Scientist: The binder covers a surface made of the target's N-terminal stretch, a helical segment, and a late loop running into a strand. The target is a bacterial antibiotic biosynthesis monooxygenase: MRLAAIRSATWRPSCDNRNTPRSSSGTAAGVSTPVTLINAFPVPTTQQHRFLSRWKDNARLMASAPGFIQARMLRAMSDQAELTFINVAEWESGAAVDEARRNPEWPASIQRLVNDPELDAKARPMVYQSVIDVTPGDQLP

The starting design is an 82-residue minibinder: MFDIDFTKHEYKVLKKLVEYVKFMYANDPEIAAAAQRLLDRLDAADTTADPIRVTFTREDIRALREVAELMGLEEILEGMPD

Colleague: Its first helix does most of the covering, lying against the target's Ile110, Val114 and Ala121 to Met126. Every structure and change in binding here is computed, not measured.

Scientist: Taking that design as the parent sequence, what does Val13→Phe + Glu30→Tyr do?

Colleague: The mutant is predicted to bind far worse, with no reliable pose. The binder's Val13 rests against the target's Ile6 and Val114, while Glu30 has no steady partner. A ring may crowd valine's space, but either replacement could be responsible.

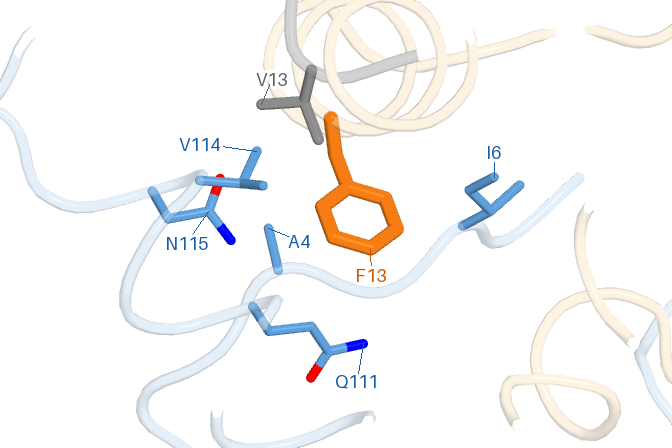
Val13→Phe near the target's Ile6 and Val114, with the old side chain gray, the new one orange and target residues blue. These views use one predicted model apiece and draw its polar contacts as dashes; a bond that most other predictions lack is treated as absent in the text.

Scientist: And Tyr20→Leu + Glu69→Ala?

Colleague: That is predicted to be strongly deleterious, leaving the placement uncertain. Tyr20, on the first helix, hydrogen-bonds to the target's Trp106 and packs against Ile110, Ala123 and Pro125. Leucine has neither ring nor hydroxyl, making it a likelier cause than losing Glu69, which has no lasting contact.

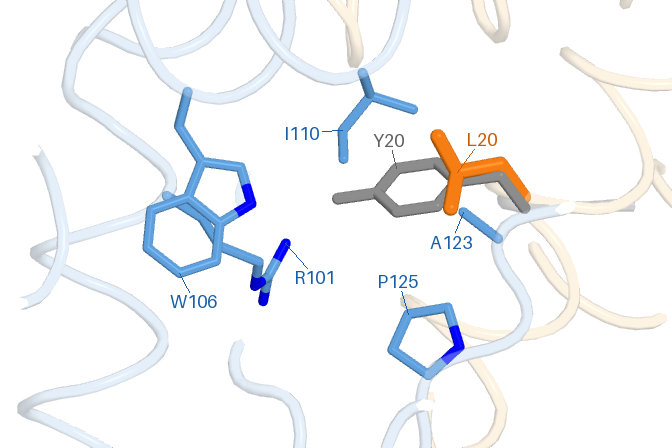
Tyr20→Leu, overlaid on the earlier pose, near the target's Trp106, Ile110 and Pro125.

Scientist: What about Thr7→Lys + Leu73→Val?

Colleague: Predicted binding is much worse, and no convincing complex forms. Both sit in binder loops: Thr7 grazes the target's Arg2, and Leu73 leans on Trp11 and Gln111. Lysine might repel the arginine, or valine might fall short of leucine's partners.

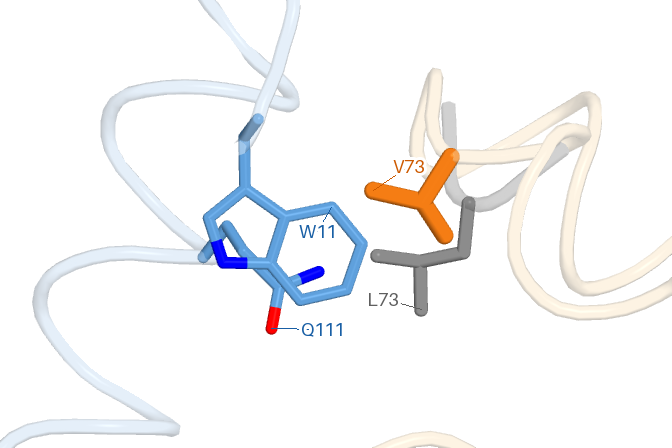
Leu73→Val beside the target's Trp11 and Gln111.

Scientist: Asp5→Leu alone?

Colleague: It is predicted to be neutral, so the parent sequence stays. Asp5, on the binder's first strand, only brushes the target's Met1 and Arg2, and leucine finds no steady partner. The binder shifts, losing its Ile4 contact with Met1 and Glu10 salt bridge to Arg2, which suggests both are dispensable.

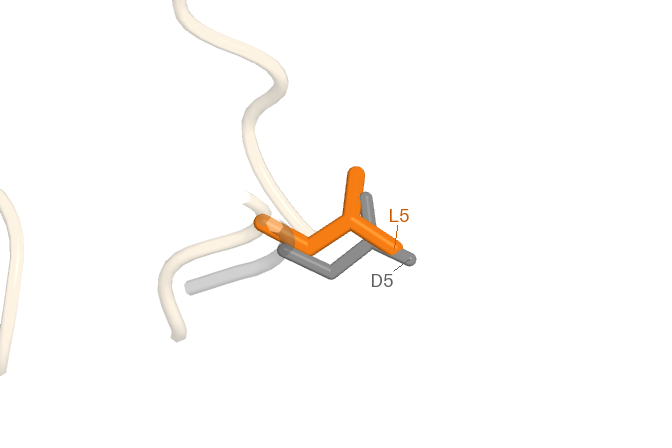
Asp5→Leu, with no target residue close enough to draw.

Scientist: How does Phe6→Ile + Tyr25→Leu fare?

Colleague: It is predicted to bind far worse, without a trustworthy pose. The binder's Phe6 packs against the target's Leu3, and Tyr25, ending the first helix, lies against Arg101 and hydrogen-bonds to it. Both rings go at once, so their shares are unclear.

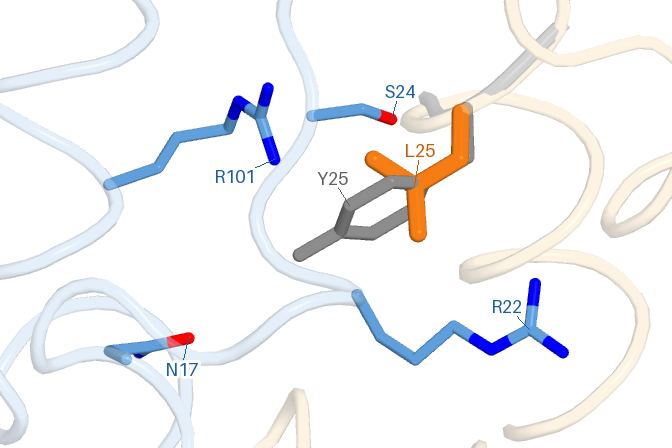
Tyr25→Leu, overlaid on the earlier pose, near the target's Arg22 and Arg101.

Scientist: Lys16→Asn + Leu70→Trp?

Colleague: The pair is predicted to be highly deleterious, with no dependable docking. The binder's Lys16 lies along the target's Val114 and Lys122 and hydrogen-bonds to the Ala121 backbone, a reach asparagine probably lacks. Leu70, on the third helix, skims Ser14 and Pro107, where tryptophan may be too bulky.

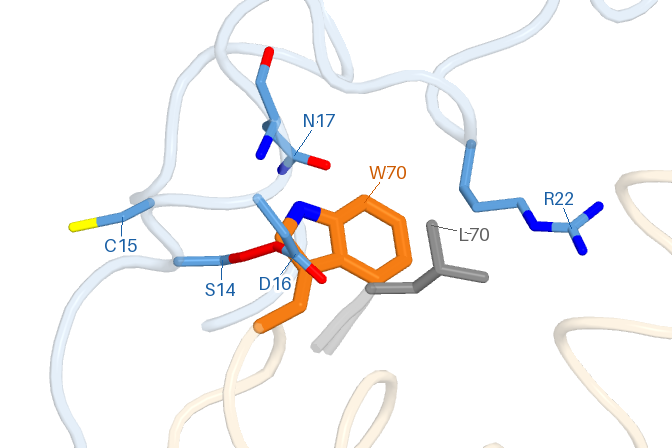
Leu70→Trp, overlaid on the earlier pose, near the target's Ser14 to Asn17.

Scientist: What happens with Phe2→Pro + Glu74→Ile?

Colleague: Much worse binding is predicted, and the pose is unresolved. The binder's Phe2 has no stable contact and Glu74 hardly meets the target's Arg12, so contacts explain little. Proline could disturb the binder's first strand.

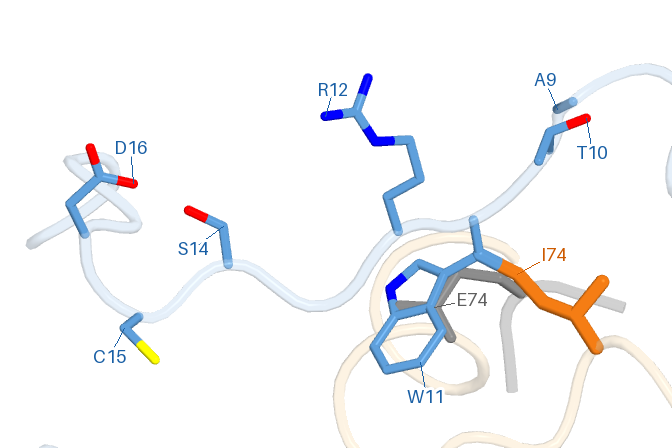
Glu74→Ile near the target's Trp11 and Arg12.

Scientist: And Phe2→Tyr + Glu10→Gln?

Colleague: This mutant is predicted to bind better and becomes the parent sequence. Binder position 2 still has no steady partner. On the first helix, Gln10 packs against the target's Leu3, where glutamate touched Ile6 and paired with Arg2. The pose shifts, and the binder's Ile4 leaves Met1. A neutral amide may suit these hydrophobic neighbours, though neither replacement is isolated.

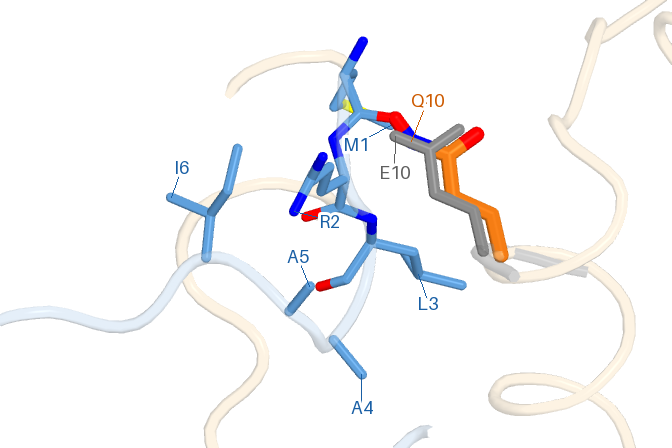
Glu10→Gln beside the target's Arg2, Leu3 and Ile6.

Scientist: On that background, Phe6→Ile + Glu75→Gln?

Colleague: It is predicted to bind far worse, with no credible placement. The binder's Phe6 now just grazes the target's Leu3, and Glu75 has no regular contact. Both mutants carrying Ile6 fare badly, so the binder's own fold may depend on that ring.

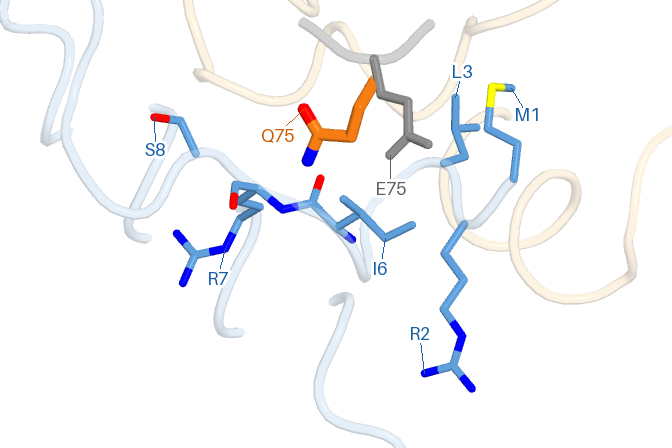
Glu75→Gln, overlaid on the earlier pose, near the target's Arg2, Leu3 and Arg7.

Scientist: Leu14→Tyr + Tyr20→Val?

Colleague: The predicted effect is severely deleterious, and the pose is in doubt. Valine cannot reproduce the binder's Tyr20 hydrogen bond to the target's Trp106 and probably covers less of Ile110, Ala123 and Pro125. That echoes leucine here, although changing Leu14, which has no steady target contact, could also disturb the binder.

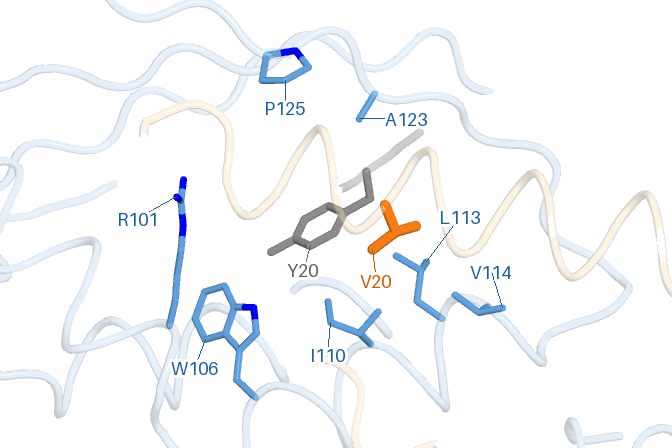
Tyr20→Val among the target's Trp106, Ile110, Ala123 and Pro125.

Scientist: What does Met24→Phe do?

Colleague: It is predicted to be beneficial and is carried forward. Met24, on the first helix, packs against the target's Leu37, Arg101 and Pro125. Phenylalanine keeps those, adds Val97 and Trp106, and its backbone hydrogen-bonds to Arg101 and the Pro125 backbone. The ring seems to fill this largely hydrophobic hollow better. As the pose shifts, the binder's Tyr25 loses its hydrogen bond to Arg101, Asn27 leaves Gly26, and Glu66 parts from Arg22.

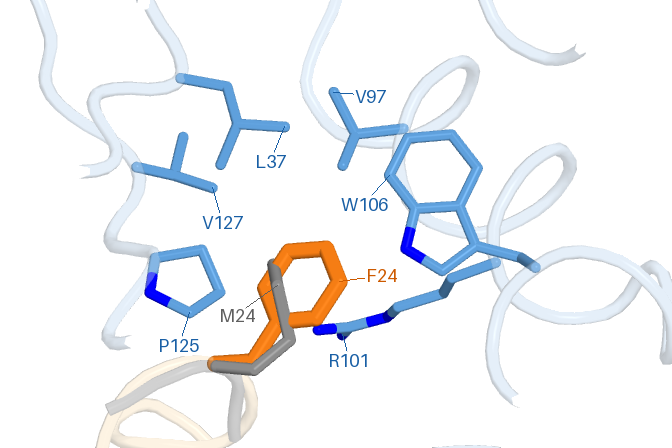
Met24→Phe among the target's Leu37, Val97, Arg101, Trp106 and Pro125.

Scientist: Ile4→Trp + His9→Leu?

Colleague: Binding is predicted to be much worse, with no settled pose. The binder's Ile4 has no steady contact by now, but His9 hydrogen-bonds to the side chain and backbone of the target's Asn115. Leucine's side chain cannot do that, which may account for the loss.

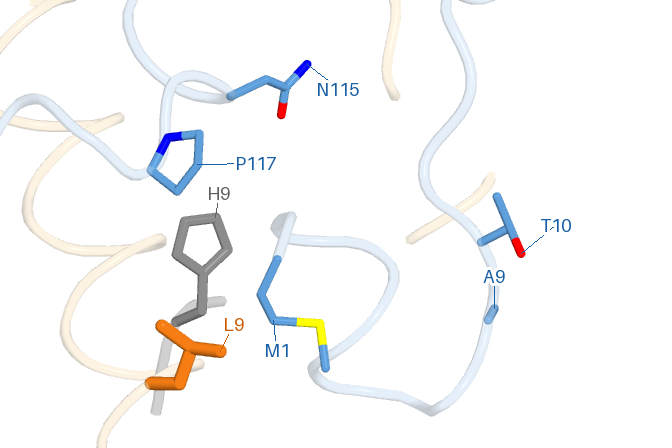
His9→Leu near the target's Asn115 and Pro117.

Scientist: How about Leu17→Trp + Tyr25→Leu?

Colleague: That mutant is predicted to bind far worse and cannot be placed reliably. The binder's Leu17 fits against the target's Gln111 and Val114, where tryptophan may be oversized. Tyr25 again gives up its ring beside Arg101, so either could be the cause.

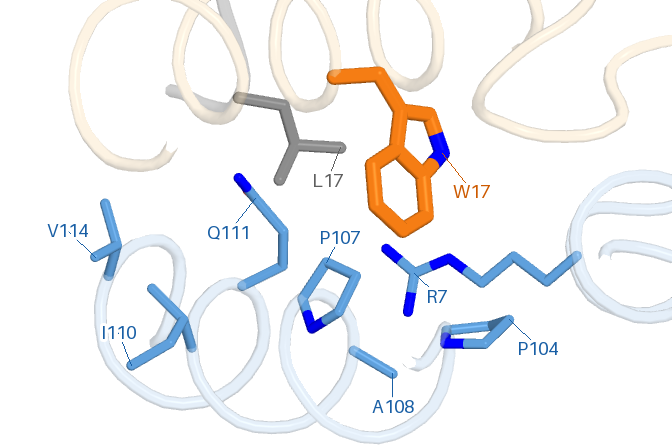
Leu17→Trp near the target's Ile110, Gln111 and Val114.

Scientist: Gly72→Ala + Met80→Leu?

Colleague: Together they are predicted to bind better, giving a new parent sequence. In a binder loop, Gly72 scarcely touches the target's Gln111, whereas Ala72 hydrogen-bonds to it through the backbone. Position 80 has no steady contact before or after. Alanine may stiffen the loop, but the binder adopts a different pose, so the credit is hard to assign.

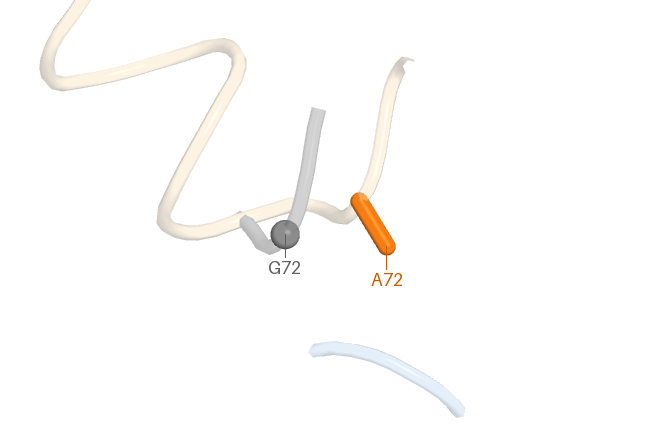
Gly72→Ala, with the old binder overlaid on the new pose and no target residue close enough to draw.

Scientist: And Ala34→Leu?

Colleague: It is predicted to be strongly deleterious. Ala34, on the second helix, packs against the target's Met1, and leucine loses that contact. The binder shifts: its Tyr25 leaves Ile6, Asn27 leaves Trp11 and Ile31 leaves Met1, although Met71 gains a backbone hydrogen bond to Gln111. The extra bulk probably pushes the target's N-terminal stretch away.

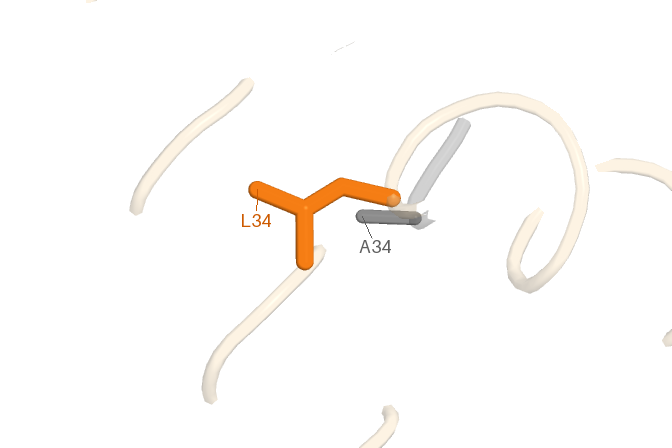
Ala34→Leu, with the old binder overlaid on the new pose and no target residue close enough to draw.

Scientist: Lys16→Tyr?

Colleague: Far worse binding is predicted, with no reliable pose. The binder's Lys16 now forms a salt bridge with the target's Asp120, besides bonding to the Ala121 backbone and packing along Val114 and Lys122. Tyrosine, like asparagine, lacks the long, flexible chain and charged tip this site seems to favor.

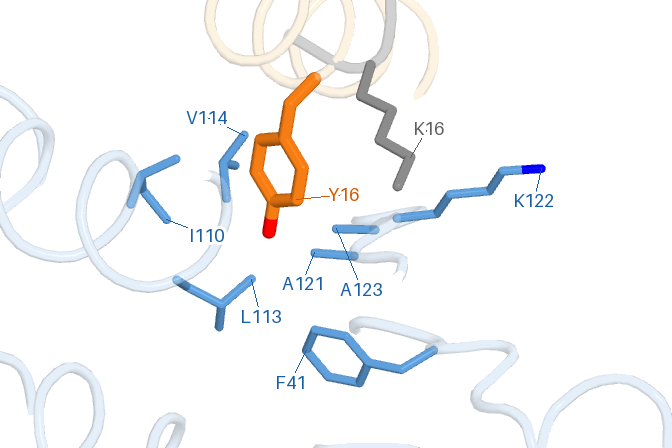
Lys16→Tyr near the target's Val114, Ala121 and Lys122.

Scientist: What about Lys16→Arg + Glu69→Lys?

Colleague: It is predicted to bind worse, though less drastically. Arginine keeps lysine's salt bridge, hydrogen bond and packing, while binder position 69 goes from brushing the target's Leu3 to brushing Asn19. In the shifted pose, the binder's His9 gains packing on Asn115 and Met71 bonds to Gln111, but Tyr25, Ala26 and Asn27 lose Ile6, Met126 and Trp11. The cost could come from either replacement.

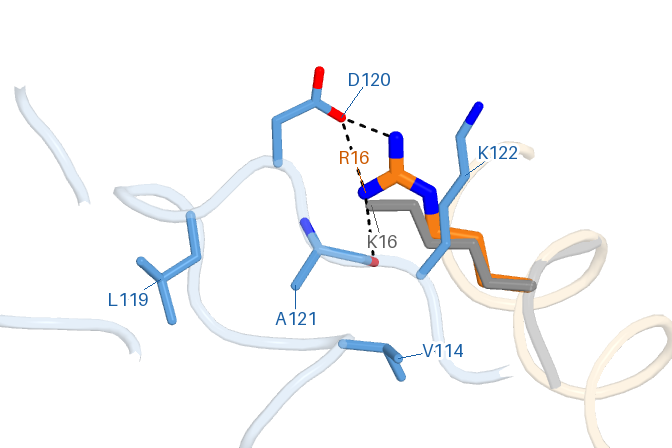
Lys16→Arg near the target's Asp120, Ala121 and Lys122, with the old binder overlaid on the new pose.

Scientist: And Glu66→Lys?

Colleague: The replacement is predicted to be deleterious. Glu66, on the third helix, packs against the target's Met1, Arg2 and Leu3 and hydrogen-bonds to the Leu3 backbone. Lysine holds none of these, and the pose changes. It cannot accept a hydrogen bond as glutamate can, and its charge may be unwelcome near Arg2.

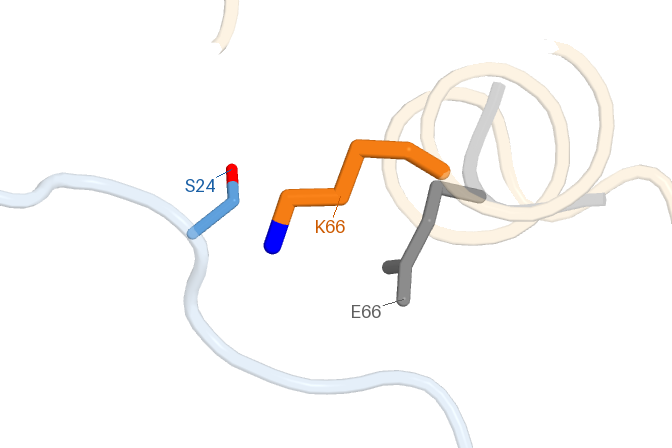
Glu66→Lys near the target's Ser24, with the old binder overlaid on the new pose.

Scientist: Which design is best overall?

Colleague: The one carrying Phe2→Tyr + Glu10→Gln + Met24→Phe + Gly72→Ala + Met80→Leu. It is predicted to bind far better than the start, with a confidently modelled interface. Its sequence is: MYDIDFTKHQYKVLKKLVEYVKFFYANDPEIAAAAQRLLDRLDAADTTADPIRVTFTREDIRALREVAELMALEEILEGLPD

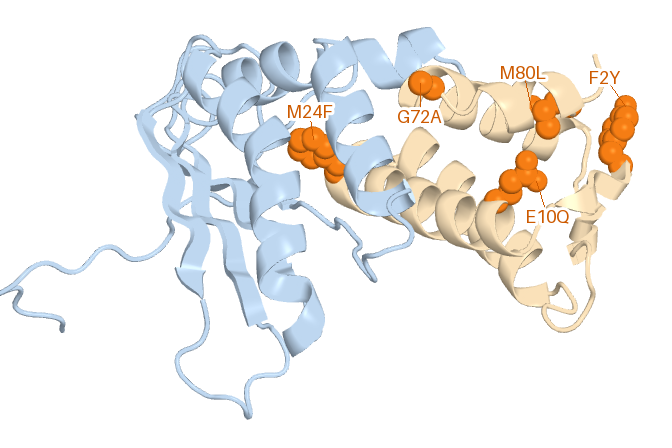
The final complex, target pale blue and binder pale orange, with side chains that differ from the start as orange spheres.

Scientist: So what does this target want from a binder?

Colleague: The predictions favor a first helix with phenylalanine at 24, in the hollow around the target's Leu37, Val97 and Trp106, and lysine at 16, reaching Asp120 and Ala121. With less certainty, since these change only in pairs, they favor the binder's Tyr20 bonding to Trp106, His9 bonding to Asn115, Tyr25 against Arg101, and modest hydrophobic side chains at 13 and 17 against Val114.

The target's N-terminal stretch is best held, in the models, by a small residue at binder position 34 and glutamate at 66, while the Ala72 backbone meets Gln111. The predictions argue against bulk at 34, a ring at 16 and positive charge at 66, and probably against trading the rings at 6, 20 and 25 for aliphatic side chains.